# Mutating a minibinder against a bacterial DUF1499 domain-containing protein

The target was a bacterial DUF1499 domain-containing protein, possibly a single domain of it, and the binder was a helical minibinder of 64 residues.

Target sequence: MKRMTPEEASTYLGIQHDGGLSPCPEMPNAVCSYFPKDQRHFLEPISFEGTEDSAKERLKAIAASLSGTSLVSEDGPYLHFEFQTFFFKAIDDVEFLIDEEKQMIHFRSASREGYWDMGKNSRRMKKIKDLFQSIQV

Starting binder sequence: YVKRVIDEFIEIFGDEEPEIVEKLRRVKKSKNPEKELKKFFRDNRKDLGATEEEVEYLIELLDQ

Modelled complex:
Amino acid sequence: MKRMTPEEASTYLGIQHDGGLSPCPEMPNAVCSYFPKDQRHFLEPISFEGTEDSAKERLKAIAASLSGTSLVSEDGPYLHFEFQTFFFKAIDDVEFLIDEEKQMIHFRSASREGYWDMGKNSRRMKKIKDLFQSIQV
Amino acid sequence: YVKRVIDEFIEIFGDEEPEIVEKLRRVKKSKNPEKELKKFFRDNRKDLGATEEEVEYLIELLDQ
């Protein structure tokens, strides 16, 4: 398997031509919701009730409660956060794409480089999902 | 350096892995945390769901 460089990883960010998020890299350092056949990286999207704007504000509040996060961009239904860590040299990119019509939030959480992330992208996304689905806003 | 790394690992595993977190806390308090951290990854590989290659990768990173 070939590891990505930070430069190559950044080219996969954003809404793609088909209106969705990019697939995960081959390395065990990412999770995504858009490609259920990629079972090594797949996690279910987040179900929600409400508007795109309410979901975005809730995600922003949750991300702000986590260590090492920065909001990088926000464009309509799309959010991009960077998470920084100390030991792993890579920035983790966490992207959300809110589908108000289907009441789902798709996501992609990937380290820009390296090989194994010790499951940090998966654990982070599961934590965000749990926090999002709690009652408090 | 190594104790800061161990703190990050404790954060990664979090509340979902209390046994792993407790082992990491003991590694942090040991006489030689770096040596014990490498031993921890080798001894607990299967519980971590890691391949031998993944463990060697982390050990390599620790040596940088």
């Amino acid at each position: 398997m070939k590891r990505m460089t930070p430069e190559e990883a950044s080219t996969y960010l954003g809404i793609q031509h088909d209106g969705g998020l990019s697939p995960c890299p081959e390395m065990p350092n990412a999770v995504c919701s858009y490609f259920p056949k990629d079972q090594r990286h797949f996690l279910e999207p987040i179900s929600f009730e409400g508007t795109e704007d309410s979901a975005k504000e809730r995600l922003k509040a949750i991300a702000a409660s986590l260590s090492g996060t920065s909001l990088v961009s926000e464009d309509g239904p799309y959010l991009h956060f960077e998470f920084q860590t100390f030991f792993f040299k890579a920035i983790d990119d966490v992207e959300f794409l809110i589908d108000e019509e289907k009441q789902m939030i798709h996501f992609r959480s990937a380290s820009r480089e390296g090989y194994w992330d010790m499951g940090k992208n998966s654990r982070r996304m599961k934590k965000i999902k749990d926090l999002f689905q709690s009652i408090q806003v | 350096y190594v104790k800061r790394v161990i703190d990050e690992f404790i954060e990664i595993f979090g509340d979902e892995e209390p046994e792993i977190v407790e082992k990491l806390r003991r590694v942090k308090k040991s006489k030689n945390p770096e040596k014990e951290l490498k031993k921890f990854f080798r001894d607990n590989r299967k519980d971590l769901g890691a391949t031998e290659e993944e463990v060697e990768y982390l050990i390599e990173l620790l040596d940088q």

The site lay mainly on two target loops, Thr85 to Phe88 and Gly114 to Met118, with Lys120 and Arg123 on an adjoining helix. The binder met it chiefly through helices 1 and 4. All structures and effects on binding were computed, and none was measured. Each step mutated the best design so far, called the parent sequence.

## 1. Tyr57 to Met

Binder Tyr57, in helix 4, lay against target Arg3, Gly114, Tyr115 and Trp116 and hydrogen-bonded to the Tyr115 backbone. With Met introduced, the prediction was looser binding. The variant could not be placed reliably, probably because Met lacks both the broad ring and its hydroxyl.

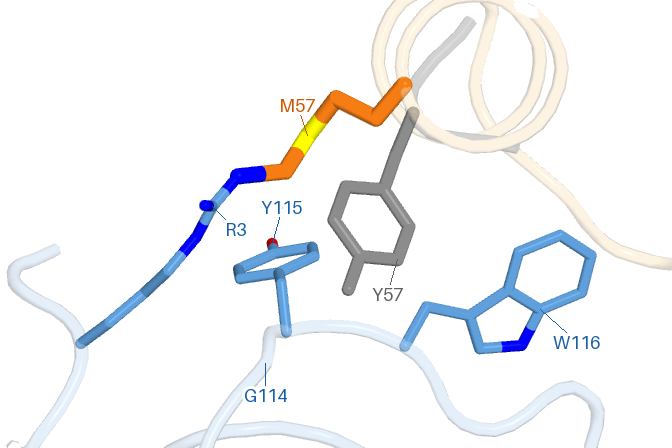
Binder Tyr57 to Met beside target Arg3, Gly114, Tyr115 and Trp116, with the old side chain gray, the new one orange and target residues blue. Each close-up shows one of several predicted models, with close polar atoms joined by dashes; some don't hold up in repeat predictions, and the text doesn't count them.

## 2. Glu54 to Met

Binder Glu54, in helix 4, rested against target Tyr115 and Trp116. When Met was tested, it came out ahead of the parent sequence in predicted binding. Met kept both contacts and also reached target Pro28, suggesting that a long nonpolar chain suited these rings better than a carboxylate. The mutation was carried forward.

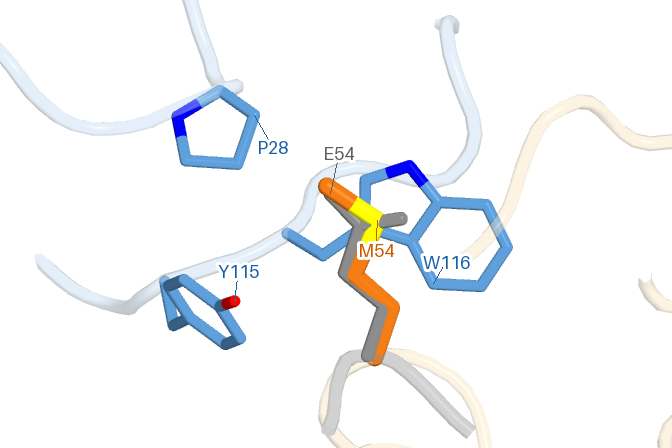
Binder Glu54 to Met, with target Pro28, Tyr115 and Trp116.

## 3. Leu62 to Tyr

Binder Leu62, late in helix 4, touched target Phe87. Predicted binding deteriorated after its mutation to Tyr. No dependable binding mode emerged, perhaps because the larger, more polar side chain crowded the space around Phe87.

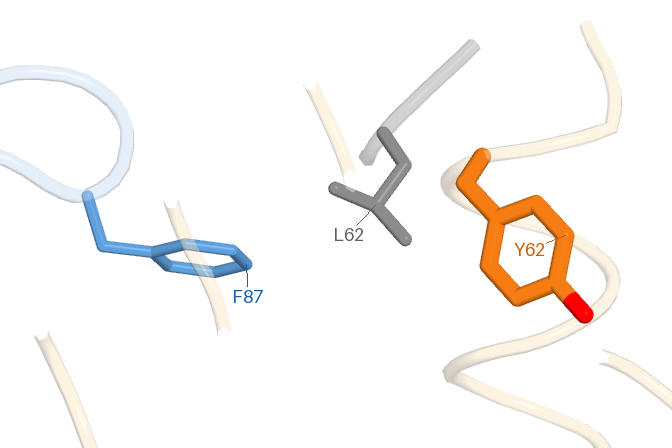
Binder Leu62 to Tyr, with target Phe87.

## 4. Glu34 to Lys

Binder Glu34, in helix 3, had no lasting contact with the target. Introduced into the parent sequence, Lys produced no net change in predicted binding. It too stayed clear of the target, which probably explained why the charge reversal mattered little. Glu34 was kept.

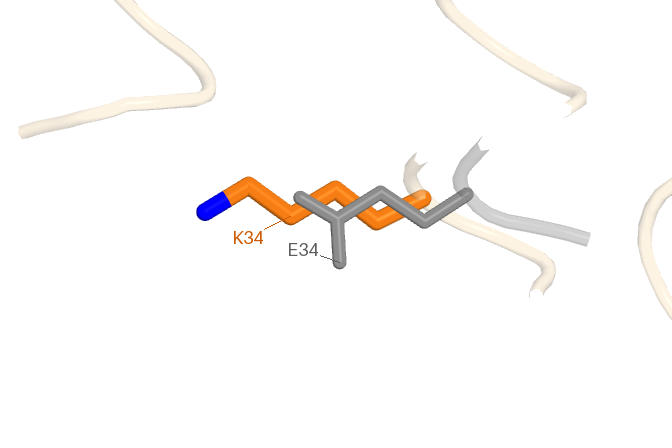
Binder Glu34 to Lys, with no target residue near enough to draw.

## 5. Arg4 to Met and Met54 to Phe

Binder Arg4, in helix 1, leaned on target Phe86, while binder Met54 touched target Pro28, Tyr115 and Trp116. With Met at 4 and Phe at 54, the prediction was much looser binding. The binder's placement became uncertain. A rigid ring may have fitted poorly at 54, but the two effects could not be separated.

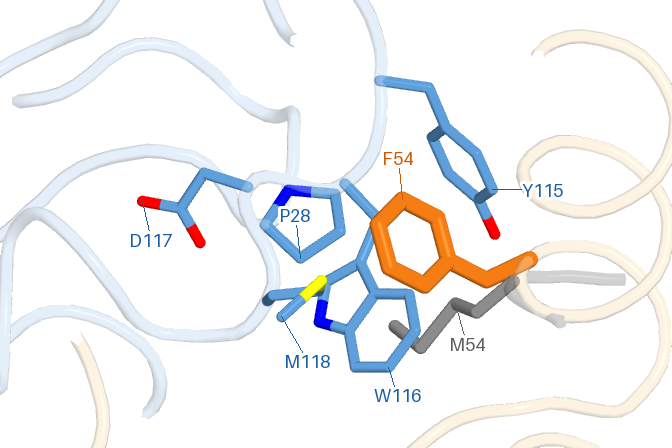
Binder Met54 to Phe, laid onto the earlier pose, with target Pro28 and Tyr115 to Met118.

## 6. Val55 to Met

Binder Val55, in helix 4, only grazed target Trp116. The Met variant came out level with the parent sequence in predicted binding. Met made fuller contact with Trp116, while binder Leu58 exchanged target Phe88 for Phe87, so gains and losses may have cancelled. Val55 stayed.

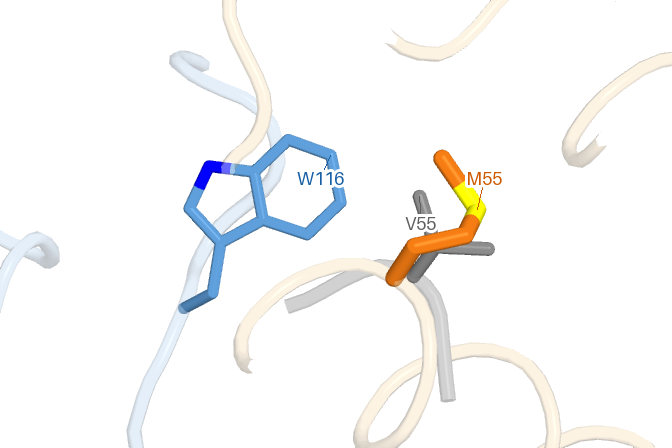
Binder Val55 to Met, with target Trp116.

## 7. Glu53 to Tyr

Binder Glu53, in helix 4, lay against target Tyr115. Predicted binding remained comparable after its mutation to Tyr. The new ring touched the same residue and apparently added nothing useful, so Glu53 was retained.

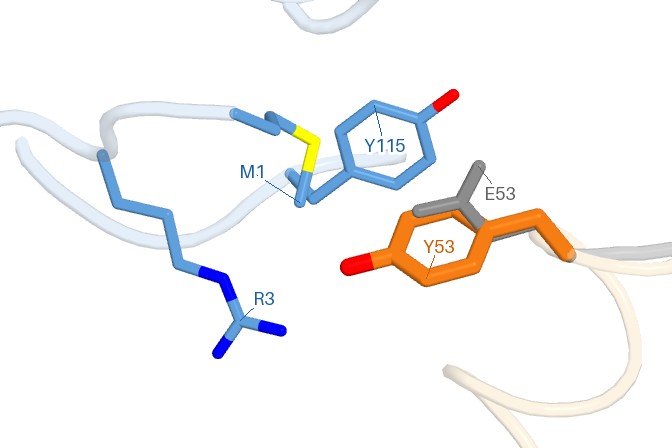
Binder Glu53 to Tyr, with target Met1, Arg3 and Tyr115.

## 8. Glu11 to Asp

Binder Glu11, in helix 1, hydrogen-bonded to target Ser67. Substituting Asp produced no net change in computed binding. The shorter acid held no stable contact, implying that this bond contributed little. The parent sequence was unchanged.

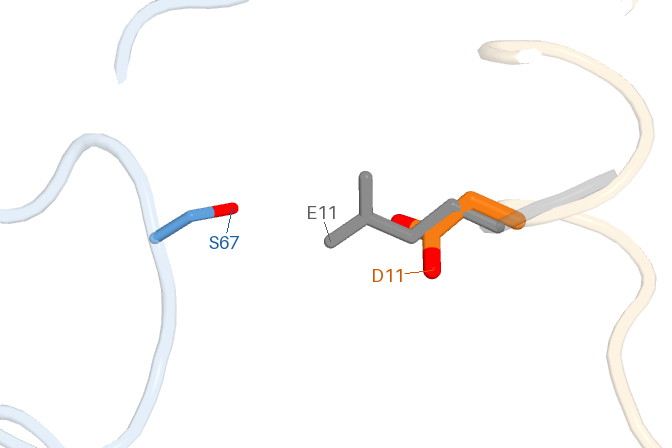
Binder Glu11 to Asp, with target Ser67.

## 9. Val5 to Ser

Binder Val5, in helix 1, sat against target Phe86 and Phe87. With Ser introduced, the prediction was tighter binding. Ser touched only Phe87, and binder Phe41 lost its contact with target Met118. These losses did not explain the gain, although a smaller residue may have let the helix settle more comfortably. Ser5 joined the parent sequence.

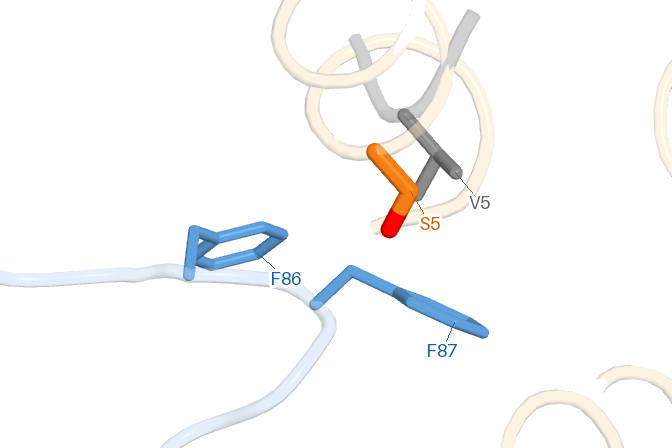
Binder Val5 to Ser, with target Phe86 and Phe87.

## 10. Phe9 to Met and Tyr57 to Leu

Binder Phe9, in helix 1, contacted target Phe87, Phe88 and Met118, and binder Tyr57 spanned target Arg3 and Gly114 to Trp116. Tested together, Met9 and Leu57 came out far behind the parent sequence in predicted binding. No convincing complex was obtained. Removing the Tyr57 ring probably contributed, as in step 1, but neither mutation was isolated.

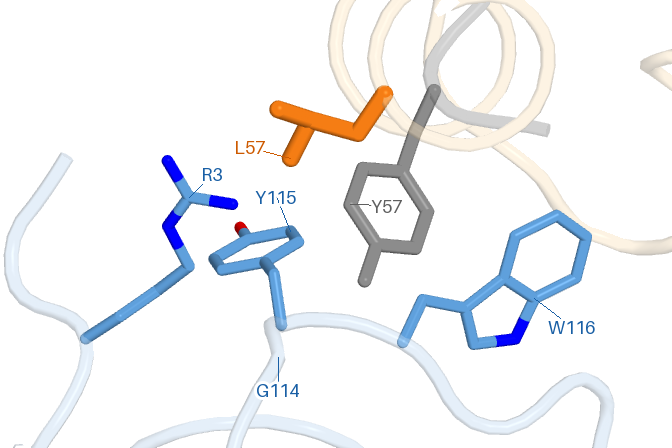
Binder Tyr57 to Leu, with target Arg3, Gly114, Tyr115 and Trp116.

## 11. Met54 to Val

Binder Met54 had been modelled against target Pro28, Tyr115 and Trp116. Predicted binding deteriorated sharply after its mutation to Val, and the variant had no reliable position on the target. Even the original Glu had supported a complex, so hydrophobicity alone seemed insufficient. The position probably needed a long, flexible chain, whereas Val is short, branched near the backbone and less suited to helices.

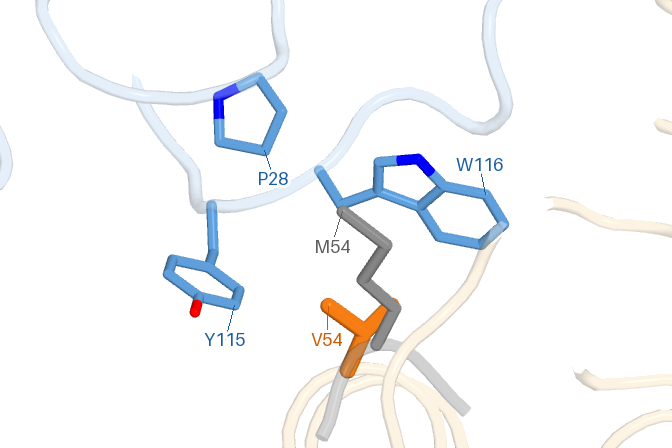
Binder Met54 to Val, with target Pro28, Tyr115 and Trp116.

## 12. Glu17 to Tyr

Binder Glu17, in the loop after helix 1, formed a salt bridge with target Arg123. Introduced into the parent sequence, Tyr produced a loss in predicted binding. Its ring still lay against Arg123, but this apparently could not replace the charge pairing.

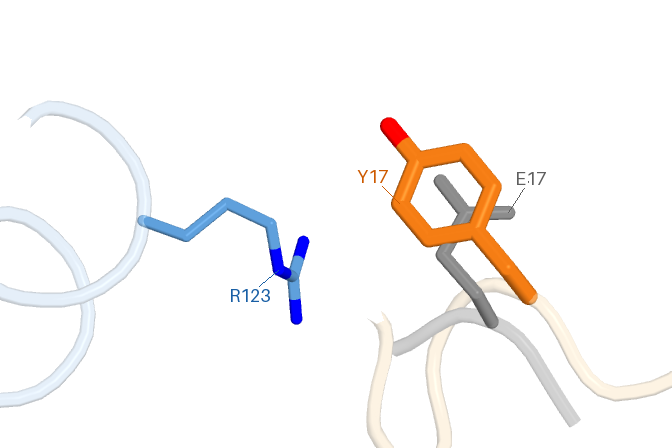
Binder Glu17 to Tyr, with target Arg123.

## 13. Phe13 to Arg

Binder Phe13, in helix 1, rested on target Met118 and Arg123. With Arg introduced, the prediction was tighter binding, and the mutation was adopted.

Arg13 hydrogen-bonded to the Met118 backbone and lay alongside Arg123 despite their like charges. Binder Glu16 gained a salt bridge to Arg123 and no longer sat near the similarly charged target Asp130, while binder Glu53 gained a hydrogen bond to the target Met1 backbone. Binder Glu8 lost contact with target Thr85, and binder Glu11 lost its bond to target Ser67. The new polar contacts probably outweighed these losses, with the nearby glutamates offsetting repulsion between the arginines.

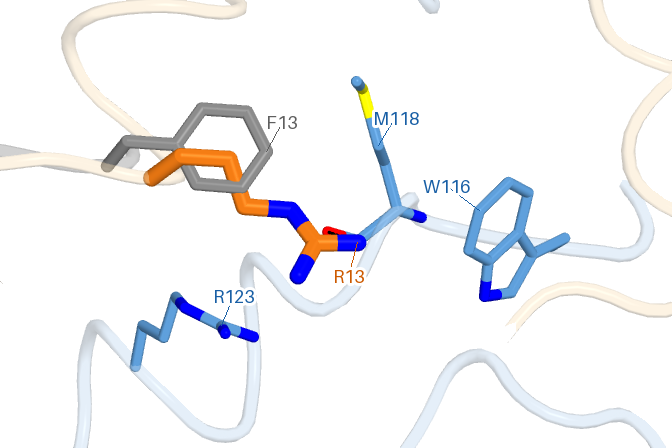
Binder Phe13 to Arg, with target Trp116, Met118 and Arg123.

## 14. Tyr1 to Gln and Glu56 to Gln

Binder Tyr1, at the N-terminus, touched target Phe86, whereas binder Glu56, in helix 4, had no persistent target contact. With Gln at both positions, the variant came out ahead of the parent sequence in predicted binding. Gln1 merely brushed Phe86, Gln56 remained out of contact, and binder Glu8 picked up contact with target Phe87. The contacts offered no clear explanation, and neither mutation could be credited alone. Both were carried forward.

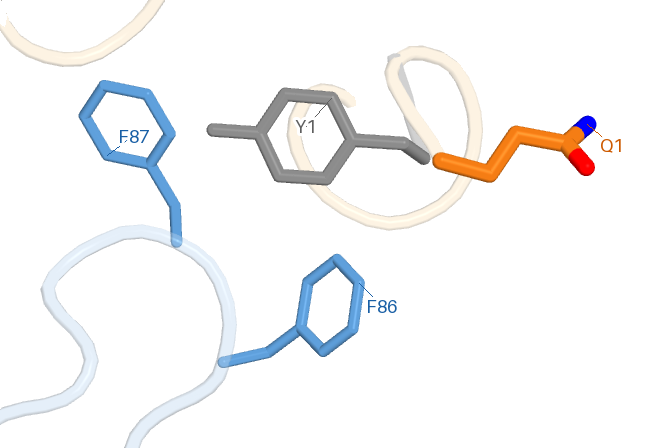
Binder Tyr1 to Gln, with target Phe86 and Phe87.

## 15. Glu53 to Phe and Leu58 to Tyr

Binder Glu53 now touched target Met1 and Tyr115, hydrogen-bonding to both. Binder Leu58, also in helix 4, nestled among target Phe88, Trp116 and Met118. Predicted binding deteriorated greatly with Phe at 53 and Tyr at 58, leaving no trustworthy arrangement of the two chains. Lost hydrogen bonds at 53, crowding at 58 or both could have been responsible.

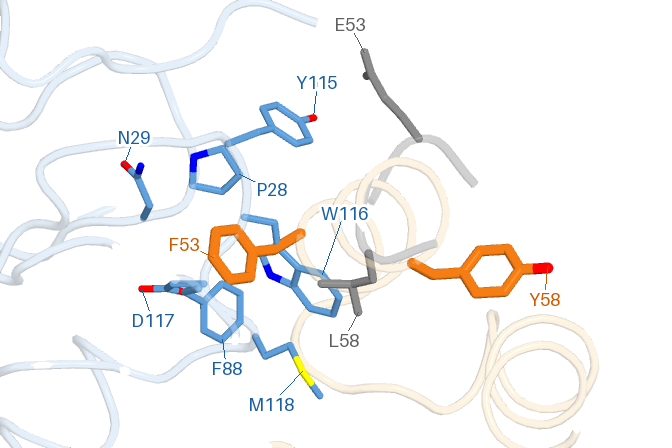
Binder Glu53 to Phe and Leu58 to Tyr, laid onto the earlier pose, with target residues including Phe88, Tyr115, Trp116 and Met118.

## 16. Glu16 to Gln

Binder Glu16, in the loop after helix 1, was salt-bridged to target Arg123. Substituting Gln produced a loss in computed binding. Gln scarcely reached Arg123, and binder Glu53 lost its hydrogen bonds to target Met1 and Tyr115, although binder Met54 regained contact with Tyr115. Because Gln is close to Glu in size, the missing charge was the likely cause.

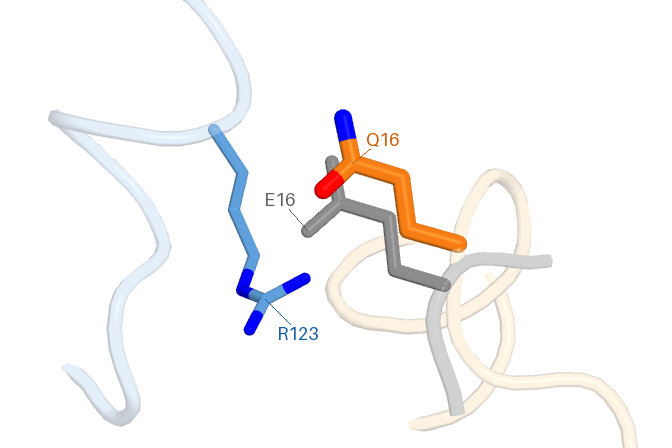
Binder Glu16 to Gln, with target Arg123.

## 17. Glu53 to Met

Binder Glu53 hydrogen-bonded to the target Met1 backbone and to target Tyr115. With Met introduced, the prediction was much looser binding. The variant could not be docked with confidence, plausibly because Met could not maintain those bonds. Tyr had been tolerated in step 7, but it carries a hydroxyl and was tested before the bonds appeared.

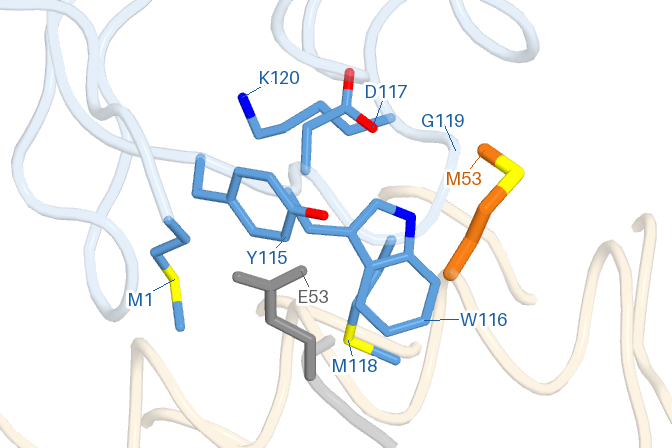
Binder Glu53 to Met, laid onto the earlier pose, with target Met1 and Tyr115 to Lys120.

## 18. Phe9 to Ile and Leu48 to Ala

Binder Phe9 lay among target Phe87, Phe88 and Met118, while binder Leu48, in helix 3, lightly touched target Trp116 and Met118. Tested together, Ile9 and Ala48 came out far behind the parent sequence in predicted binding. No well-defined complex resulted. Shrinking both side chains may have left a cavity at the interface or within the binder, but their separate effects were unknown.

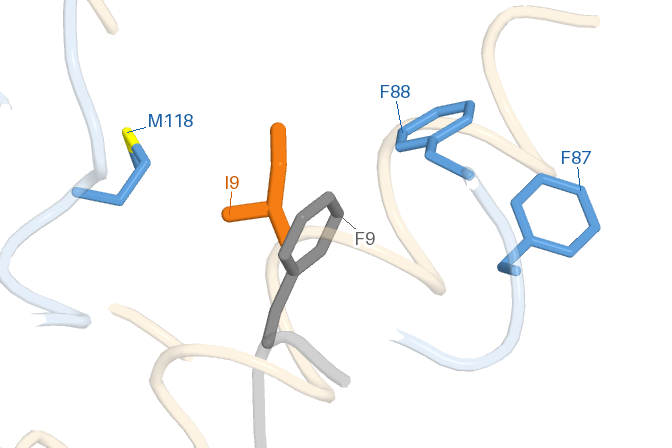
Binder Phe9 to Ile, with target Phe87, Phe88 and Met118.

## The final design and what the target favors

The best design came from step 14 and carried Tyr1 to Gln, Val5 to Ser, Phe13 to Arg, Glu54 to Met and Glu56 to Gln. Its interface was modelled with confidence, and its predicted binding was far better than that of the starting binder.

Final binder sequence: QVKRSIDEFIEIRGDEEPEIVEKLRRVKKSKNPEKELKKFFRDNRKDLGATEEMVQYLIELLDQ

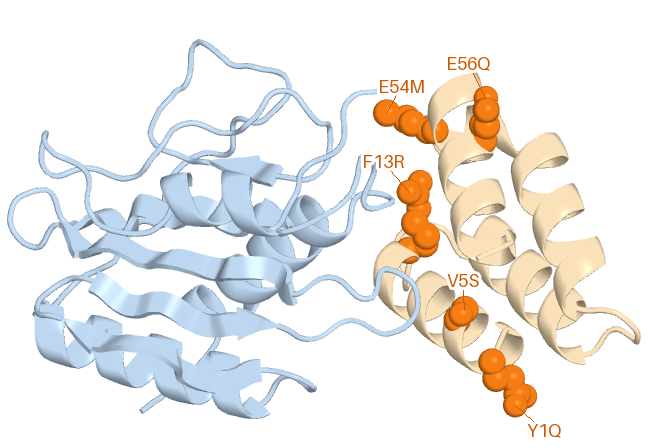
The final complex, with the target pale blue, the binder pale orange and the side chains that differ from the start as orange spheres.

The predictions favored a nonpolar core around target Phe87, Phe88, Trp116 and Met118, supplied by binder Phe9, Leu58, Leu61 and Leu62, although the evidence for Phe9 and Leu58 came only from contacts and paired mutations. Toward target Pro28, Tyr115 and Trp116, they favored long, flexible Met at binder position 54 and a hydrogen-bonding aromatic, Tyr, at 57. Beside target Phe87, small Ser was preferred to Val at binder position 5.

Around this core, the favored design used polar side chains to engage target backbone: binder Glu8 at Phe86 and Phe87, Arg13 at Met118, and Glu53 at Met1. Target Arg123 called for acids at binder positions 16 and 17, and target Arg3 paired with binder Glu60, which was never varied.

The predictions argued against replacing either acid near target Arg123 with a neutral residue. They also disfavored a short branched chain at binder position 54, loss of the ring at 57, a bulky aromatic at 62, and a nonpolar residue at 53 once its hydrogen bonds had formed.